The target is a pyridoxamine 5'-phosphate oxidase family protein from Eubacteriales Family XIII. Incertae Sedis: MKEIINFLEQNKFGNLATSADGQPYVRPFEYGFKTDDGVFFYTSDDKAVYSQLQSNPKASFCATDENLTYVQLTGDVKFTDDKKYKDMMIQNSRNASKIYQSADNPQFKVFYMPHGHAMMHKHEGGYVCDENF

We start from an antibody Fv, with VH and VL each numbered sequentially: VH: EVQLQESGPSLVKPSQTLSLTCSVTGDSRKIYMFSWIRKFPGNKLEYMGYIFTKGVTNYHPSLKSRISITRDTSKNQYYLQLNSVTTEDTATYYCASLSEGVWGAGTTVTVSS VL: DIVLTQSPATLSVTPGDSVSLSCRASQSVKFRLHWYQQKSHESPRLLIKYTDELQSGIPSRFSGSGSGTDFTLSINSVETEDFGMYFCQQTFSTPYTFGGGTKLEIK

The predicted pose of the binder on its target:
Amino acid sequence: MKEIINFLEQNKFGNLATSADGQPYVRPFEYGFKTDDGVFFYTSDDKAVYSQLQSNPKASFCATDENLTYVQLTGDVKFTDDKKYKDMMIQNSRNASKIYQSADNPQFKVFYMPHGHAMMHKHEGGYVCDENF
Amino acid sequence: EVQLQESGPSLVKPSQTLSLTCSVTGDSRKIYMFSWIRKFPGNKLEYMGYIFTKGVTNYHPSLKSRISITRDTSKNQYYLQLNSVTTEDTATYYCASLSEGVWGAGTTVTVSS
Amino acid sequence: DIVLTQSPATLSVTPGDSVSLSCRASQSVKFRLHWYQQKSHESPRLLIKYTDELQSGIPSRFSGSGSGTDFTLSINSVETEDFGMYFCQQTFSTPYTFGGGTKLEIK
């Protein structure tokens, strides 16, 4: 799990997949951070991804580097209003800082995967790492 | 382009309430948080608090018992109230959009009997 | 509260000199450190946002660097219009705080 998290810290931008009514959706997305409680992300309550996750709280996140190494996270998601995690997101993301300014922004929503499946694939050499968290 | 302008009294007596208005003109569609900041004699800047256009506020803990920041979105105006002022509240008061780096011209308020 | 300590308090220079102004935070503010200029009888002017992001309309002779607790504003080849006060500000945690300022003055 250390190698996967180190990769995500170096390659924060990827894509988040969601689904609603059997239809898949995907958009660019930013990995936030990991704690013992899970892997954290953010969005706005006026975005389609927010409504999709409210109706079907399942997601997959994938980030790829310049060598075509990638990490995929898959799991159920939960939203949190806990100021601690909202503050951490603002403090760790330049984009969240610019968009929301502070954790007090009422449109600012934080969600996380408390558990799930993490995989890493290195293009060169065919290495695969596969873990539950 | 957006402009901020502070207005209110230049002299307030001790124990009274200081009330200031920030008037916002120009294109403010991308600004959703406004801050009040004051500059004391001797060039010390102090953050006082902010308000989101949707009403959520944050106040400096040392001022929390006597500060109120409010707004009227239909007038595009933001208000500062500071109760029970003392001579130590003498300062130049600014409203600002910290996200855009835009500050009003400032208004100097003296608290004196 | 996070204390921002600016040094030096006063910096006397001749136009054309290059200078560096220091801002030190009492704890990490990560990237959420900003720089302002304030000339006499004017409101503060944002120069640098988020450590190193030069703002629109600010001359390229201004730059910011640093991280965590140690931050620098650099002015390459000071011009006569650059004299005045310079403040750093953190927005890492509330209450937001400002440094005490550095006065840049003509020698």
């Amino acid at each position: 799990m250390k190698e996967i998290i180190n990769f995500l810290e170096q390659n924060k931008f990827g894509n988040l997949a969601t689904s609603a009514d059997g239809q898949p959706y995907v958009r660019p997305f930013e990995y936030g951070f990991k704690t013992d409680d899970g892997v954290f992300f953010y969005t706005s309550d006026d975005k389609a991804v927010y409504s999709q996750l409210q109706s079907n709280p399942k997601a997959s996140f994938c980030a790829t580097d310049e060598n075509l190494t990638y990490v995929q996270l898959t799991g159920d998601v939960k939203f949190t209003d806990d100021k601690k995690y909202k503050d951490m997101m603002i403090q760790n993301s330049r984009n969240a800082s610019k968009i929301y300014q502070s954790a007090d922004n009422p449109q600012f929503k934080v969600f996380y995967m408390p558990h799930g499946h993490a995989m890493m694939h290195k293009h060169e050499g065919g290495y695969v790492c596969d873990e539950n968290f | 382009e957006v402009q901020l302008q502070e207005s209110g009294p230049s002299l307030v007596k001790p124990s009274q309430t200081l009330s200031l208005t920030c008037s916002v003109t120009g294109d403010s569609r991308k600004i959703y948080m406004f801050s009040w900041i004051r500059k004391f004699p001797g060039n010390k800047l102090e953050y006082m608090g902010y308000i989101f256009t949707k009403g959520v506020t944050n106040y400096h803990p040392s001022l929390k018992s006597r500060i109120s920041i409010t707004r009227d979105t239909s007038k595009n105006q933001y208000y500062l109230q500071l109760n029970s002022v003392t001579t130590e509240d003498t300062a130049t008061y600014y409203c600002a959009s910290l996200s855009e780096g835009v500050w009003g011209a400032g208004t100097t308020v003296t608290v004196s009997s | 509260d996070i204390v921002l300590t600016q040094s030096p308090a006063t910096l006397s220079v001749t136009p054309g000199d290059s200078v560096s102004l220091s801002c030190r935070a009492s704890q990490s503010v990560k990237f959420r450190l900003h720089w302002y200029q304030q000339k006499s009888h004017e409101s503060p002017r944002l120069l640098i946002k988020y450590t190193d992001e030069l703002q629109s309309g600010i001359p390229s002779r201004f730059s910011g660097s640093g991280s965590g607790t140690d931050f620098t504003l650099s002015i390459n080849s000071v011009e006569t219009e650059d004299f005045g006060m310079y403040f750093c500000q953190q927005t890492f945690s509330t209450p937001y705080t400002f440094g005490g300022g550095t006065k840049l003055e003509i020698k």

The site is a stretch of helix and loop between target I90 and Q107. VL faces target Q91 through K98, including the basic R94, while VH faces the loop from target Q101 to P106, including the acidic D104. Every structure and binding outcome here is computed, not measured. In each round we compare a variant with the baseline, the best design so far.

## Round 1: VL Y96->T

We begin in CDR-L3, where VL Y96 only grazes target Q101 and S102. Variant VL Y96->T behaves, in prediction, as a severely compromised binder.

No reliable pose emerges, so contacts cannot tell us why. Perhaps the tyrosine ring supports the neighbouring binder loops in a way a small threonine cannot. We keep the starting design.

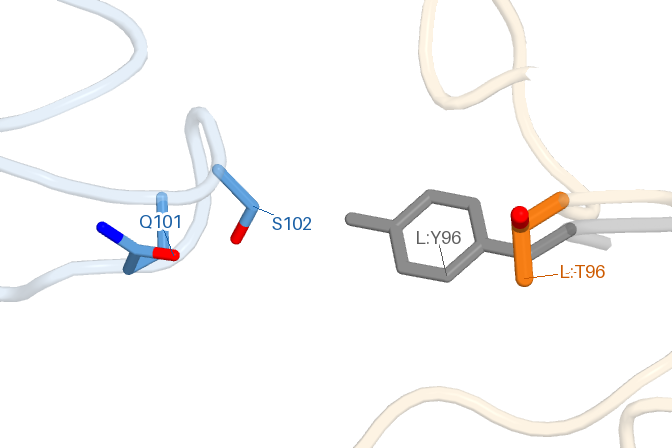
VL Y96->T near target Q101 and S102, with the old side chain gray, the new one orange and target residues blue. Throughout, dashed lines are the polar contacts of just the one model drawn; the text follows the consensus of the predictions, so the two can differ.

## Round 2: VH S99->R

VH S99, in CDR-H3, rests against target Q101. The VH S99->R variant is predicted to bind more avidly than the baseline.

Arginine keeps that contact and adds hydrogen bonds to the backbone of target K98 and I99. Its length probably brings donors to carbonyls that serine cannot reach. We carry it forward.

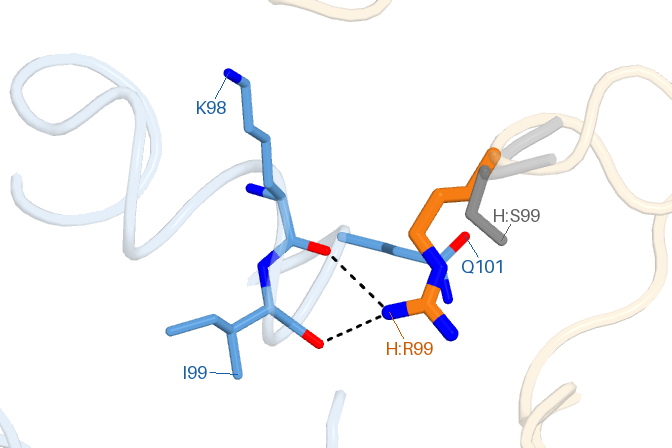
VH S99->R with target K98, I99 and Q101.

## Round 3: VL Y50->L + VL Y96->F

VL Y50, in CDR-L2, lies against target S97 and K98, and its backbone hydrogen-bonds to target R94. VL Y96 still brushes target Q101 and S102. Together, the replacements are a large predicted loss for binding.

Leucine keeps the backbone bond and the contact with target K98 but loses S97, while phenylalanine makes no lasting contact. Leucine may cover the helix less well than a flat ring, though we cannot separate the two effects. Neither is kept.

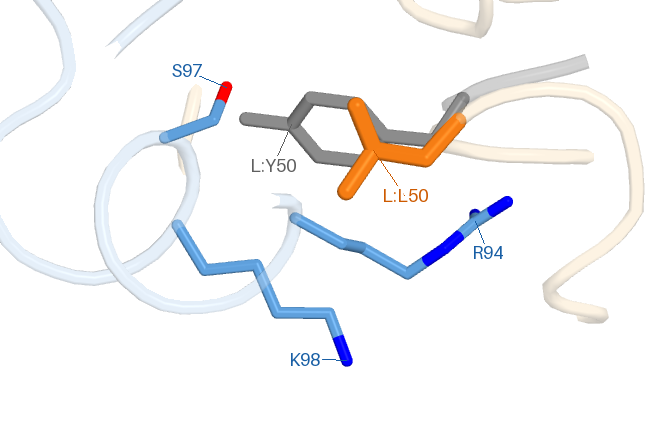
VL Y50->L with target R94, S97 and K98.

## Round 4: VH K54->G + VH R99->S

VH K54, in CDR-H2, touches target P106, while VH R99 meets target Q101 and bonds to the backbone of K98 and I99. This variant is modelled as a compromised binder, so the baseline stands.

Glycine leaves the proline, and serine keeps only target Q101. New contacts from VH N58 to target D104 and VL R32 to target I90 apparently do not compensate. Undoing round 2 is a likely cause, and the glycine's share is unknown.

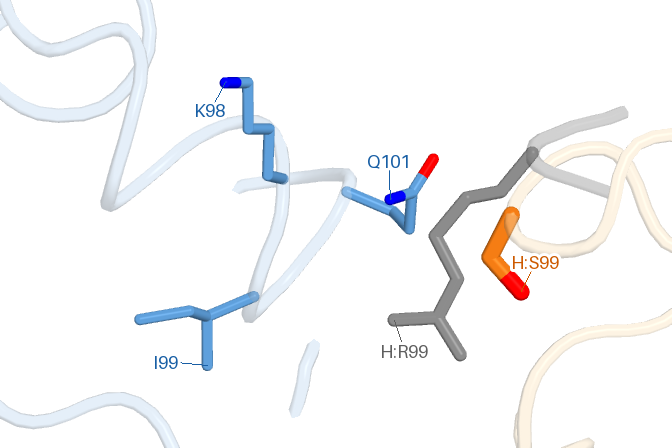
VH R99->S with target K98, I99 and Q101.

## Round 5: VH V56->T + VH R99->S

Now the same reversion accompanies a replacement of VH V56, which sits against target D104 and P106. We expect this variant to bind less avidly than the baseline.

Threonine only skims target D104, and the arginine's backbone bonds vanish again, although VL R32 gains target I90. The shared reversion could explain both rounds, so we learn little about threonine itself. VH V56 and R99 stay.

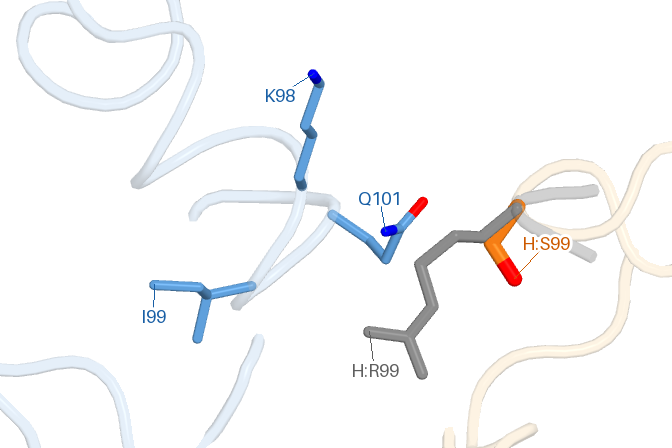
VH R99->S beside target K98, I99 and Q101.

## Round 6: VL F92->L

In CDR-L3, VL F92 leans on target Q91 and hydrogen-bonds to it through its own backbone. VL F92->L is a computed loss for binding.

Leucine still touches target Q91, as VL K30 now does, but the hydrogen bond goes, and VL Y50 slips off target S97. The ring may hold its loop in position for that bond. We keep phenylalanine.

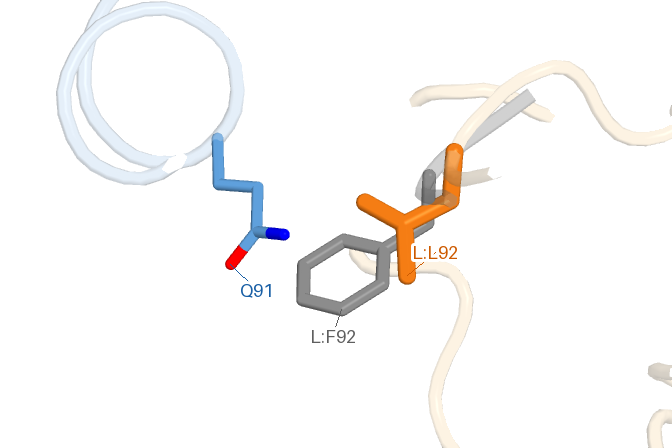
VL F92->L with target Q91.

## Round 7: VL Y50->K

Here we replace VL Y50 alone, where it meets target R94, S97 and K98. The lysine variant comes out of the prediction as a badly compromised binder.

It has no dependable pose to inspect. Plausibly, we have both removed a packing surface and put a positive charge beside two basic target residues. The baseline is unchanged.

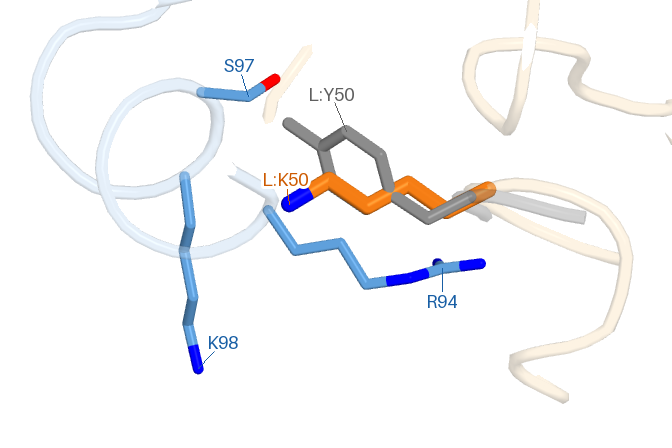
VL Y50->K with target R94, S97 and K98.

## Round 8: VL Y50->D

What about a negative charge in place of that tyrosine, facing the same three target residues? The VL Y50->D variant is predicted to bind less avidly than the baseline.

Aspartate forms a salt bridge with target K98, but the tyrosine's packing and backbone bond disappear. Although VL R32 now rests against target S97, VL D52 loses its bridge to target R94, and VL F31 loses target Q91. Complementary charge seems to suit this spot better than lysine without making up for the ring. Tyrosine stays.

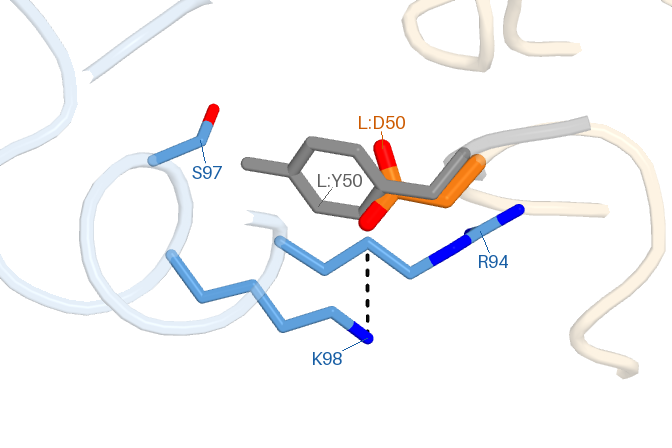
VL Y50->D with target R94, S97 and K98.

## Round 9: VL R32->A

VL R32, in CDR-L1, hydrogen-bonds to target S97 and the backbone of target Q101. VL R32->A is a predicted gain for binding.

Alanine has no stable contact itself, but VL Y50 gains a hydrogen bond to target S97 and packing against R94. Meanwhile, VL F31 loses target S97, and VH R99 loses its bond to target K98. Removing a bulky cation may let the tyrosine settle against this basic helix. Alanine joins the baseline.

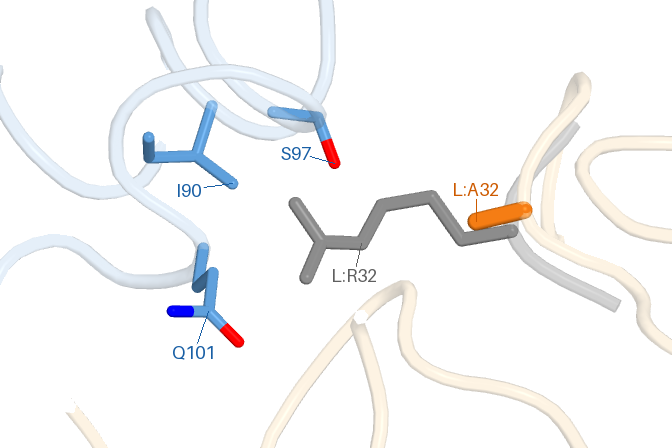
VL R32->A with target I90, S97 and Q101.

## Round 10: VL F31->Q

Next door, VL F31 spreads across target Q91, N92, S93 and R94. Variant VL F31->Q is modelled as a much poorer binder.

Glutamine just brushes target R94. VL E53 gains packing there, but hydrogen bonds from VL Y50 to the target S97 backbone and from VL F92 to target Q91 are lost. A flexible amide probably cannot seat this region as a broad ring does. We retain VL F31.

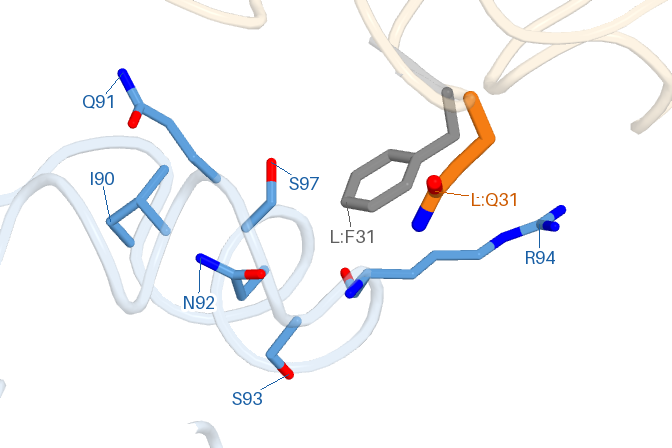
VL F31->Q with target I90 through R94 and S97.

## Round 11: VL Y50->R

By now VL Y50 lies against target R94, S97 and K98, with hydrogen bonds to the first two. The VL Y50->R variant is expected to bind far less avidly than the baseline.

Arginine keeps the backbone bond to target R94 and touches K98, but brings like charges together. VL E53 loses its salt bridge to that lysine, while VL F31 regains target S97. Repulsion is a likely reason, consistent with round 7. The baseline holds.

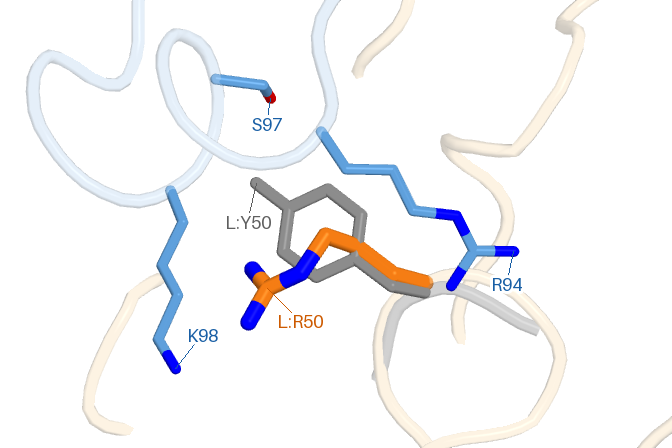
VL Y50->R with target R94, S97 and K98.

## Round 12: VH L98->E + VL Q55->E

Neither VH L98, in CDR-H3, nor VL Q55, in CDR-L2, is in sustained contact with the target. The pair of replacements is a computed gain for binding.

Neither glutamate makes a lasting contact either. Elsewhere, VH N58 gains a hydrogen bond to target D104, and VH R99 switches from the backbone of target I99 to that of Q101. Added negative charge may complement the basic helix, or the loops may shift. The contacts do not settle why, or which replacement matters. We carry both forward.

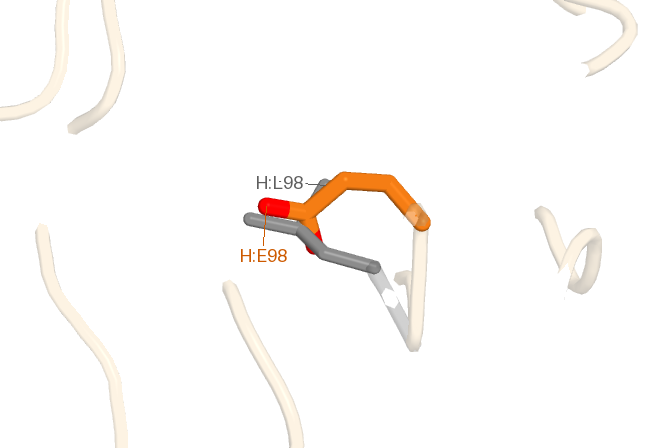
VH L98->E, with no target residue near enough to be drawn.

## Round 13: VH V56->R + VH R99->Q

VH V56 now touches target D104, while VH R99 rests on target Q101 and bonds to its backbone. In prediction, this variant behaves as a greatly weakened binder.

The new arginine reaches target D104 and P106, bonding to the D104 backbone, but approaches the positive target K86. Glutamine touches target Q101 without the bond. VH F52 also loses target S102 and P106, and VL Y50 loses its bond to the target S97 backbone. Repulsion and lost anchoring could both contribute. We keep neither replacement.

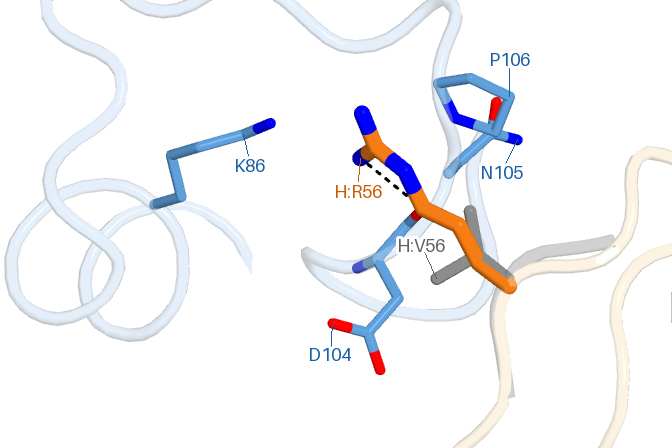
VH V56->R with target K86, D104, N105 and P106.

## Round 14: VL Y50->K

Lysine returns on a baseline that now carries VL A32 and two more glutamates. Here VL Y50 bonds to target R94 and S97 and lies against S97 and K98. The variant is predicted to bind far less avidly than the baseline.

Again we get no trustworthy pose. The more acidic binder apparently cannot offset trading this ring for a cation, so tyrosine remains.

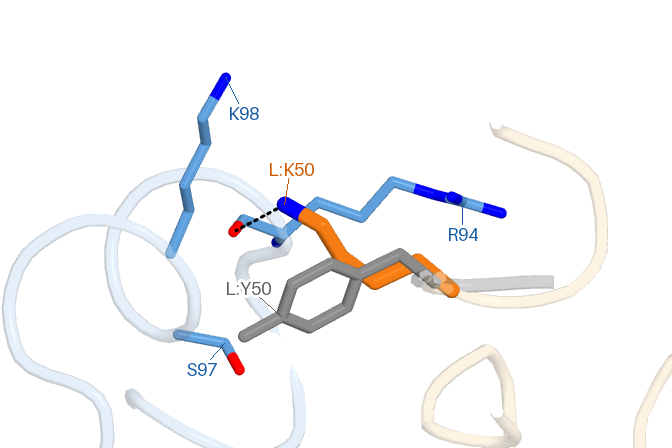
VL Y50->K beside target R94, S97 and K98.

## Round 15: VL F31->N

VL F31 still covers target Q91 through R94. VL F31->N is a large predicted loss for binding.

Without a reliable pose, we can only infer that asparagine, like glutamine, lacks the flat surface this patch favors. The baseline stays.

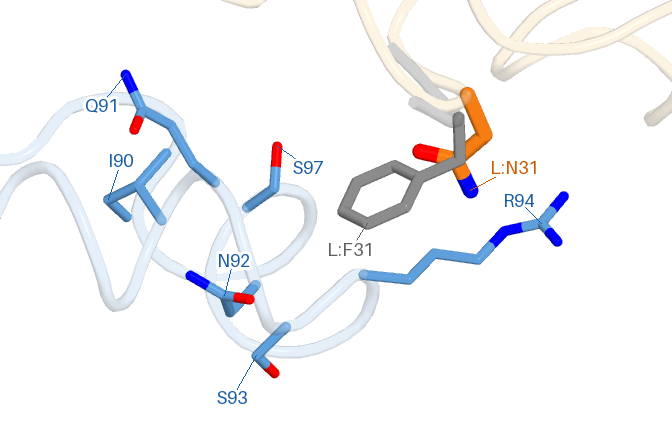
VL F31->N with target I90 through R94 and S97.

## What this target wants

The best design comes from round 12 and is predicted to bind far better than the start. It carries VH L98->E + VH S99->R + VL R32->A + VL Q55->E: VH: EVQLQESGPSLVKPSQTLSLTCSVTGDSRKIYMFSWIRKFPGNKLEYMGYIFTKGVTNYHPSLKSRISITRDTSKNQYYLQLNSVTTEDTATYYCASEREGVWGAGTTVTVSS VL: DIVLTQSPATLSVTPGDSVSLSCRASQSVKFALHWYQQKSHESPRLLIKYTDELESGIPSRFSGSGSGTDFTLSINSVETEDFGMYFCQQTFSTPYTFGGGTKLEIK

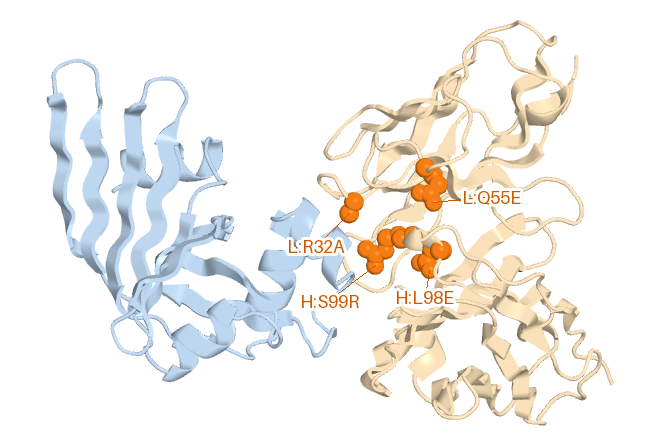
The final complex, with the target pale blue, the binder pale orange and side chains that differ from the start as orange spheres.

On the helical side, the predictions favor aromatic rings: VL F31 across target Q91 through R94, VL Y50 on target S97 and K98, and VL F92 on target Q91. Beside them, acidic VL D52 and E53 pair with target R94, and VL E53 also with target K98.

On the loop side, they favor a long hydrogen-bond donor, VH R99, reaching the target backbone around Q101. VH Y50, F52, K54, V56 and N58 cover target S102 to P106 with packing and hydrogen bonds, though none is tested alone.

Away from direct contact, they favor a small VL A32, the glutamates VH E98 and VL E55 as a pair, and tyrosine over threonine at VL 96. They argue against amides at VL 31, against shortening VH R99, and most consistently against a positive charge at VL 50, beside target R94 and K98.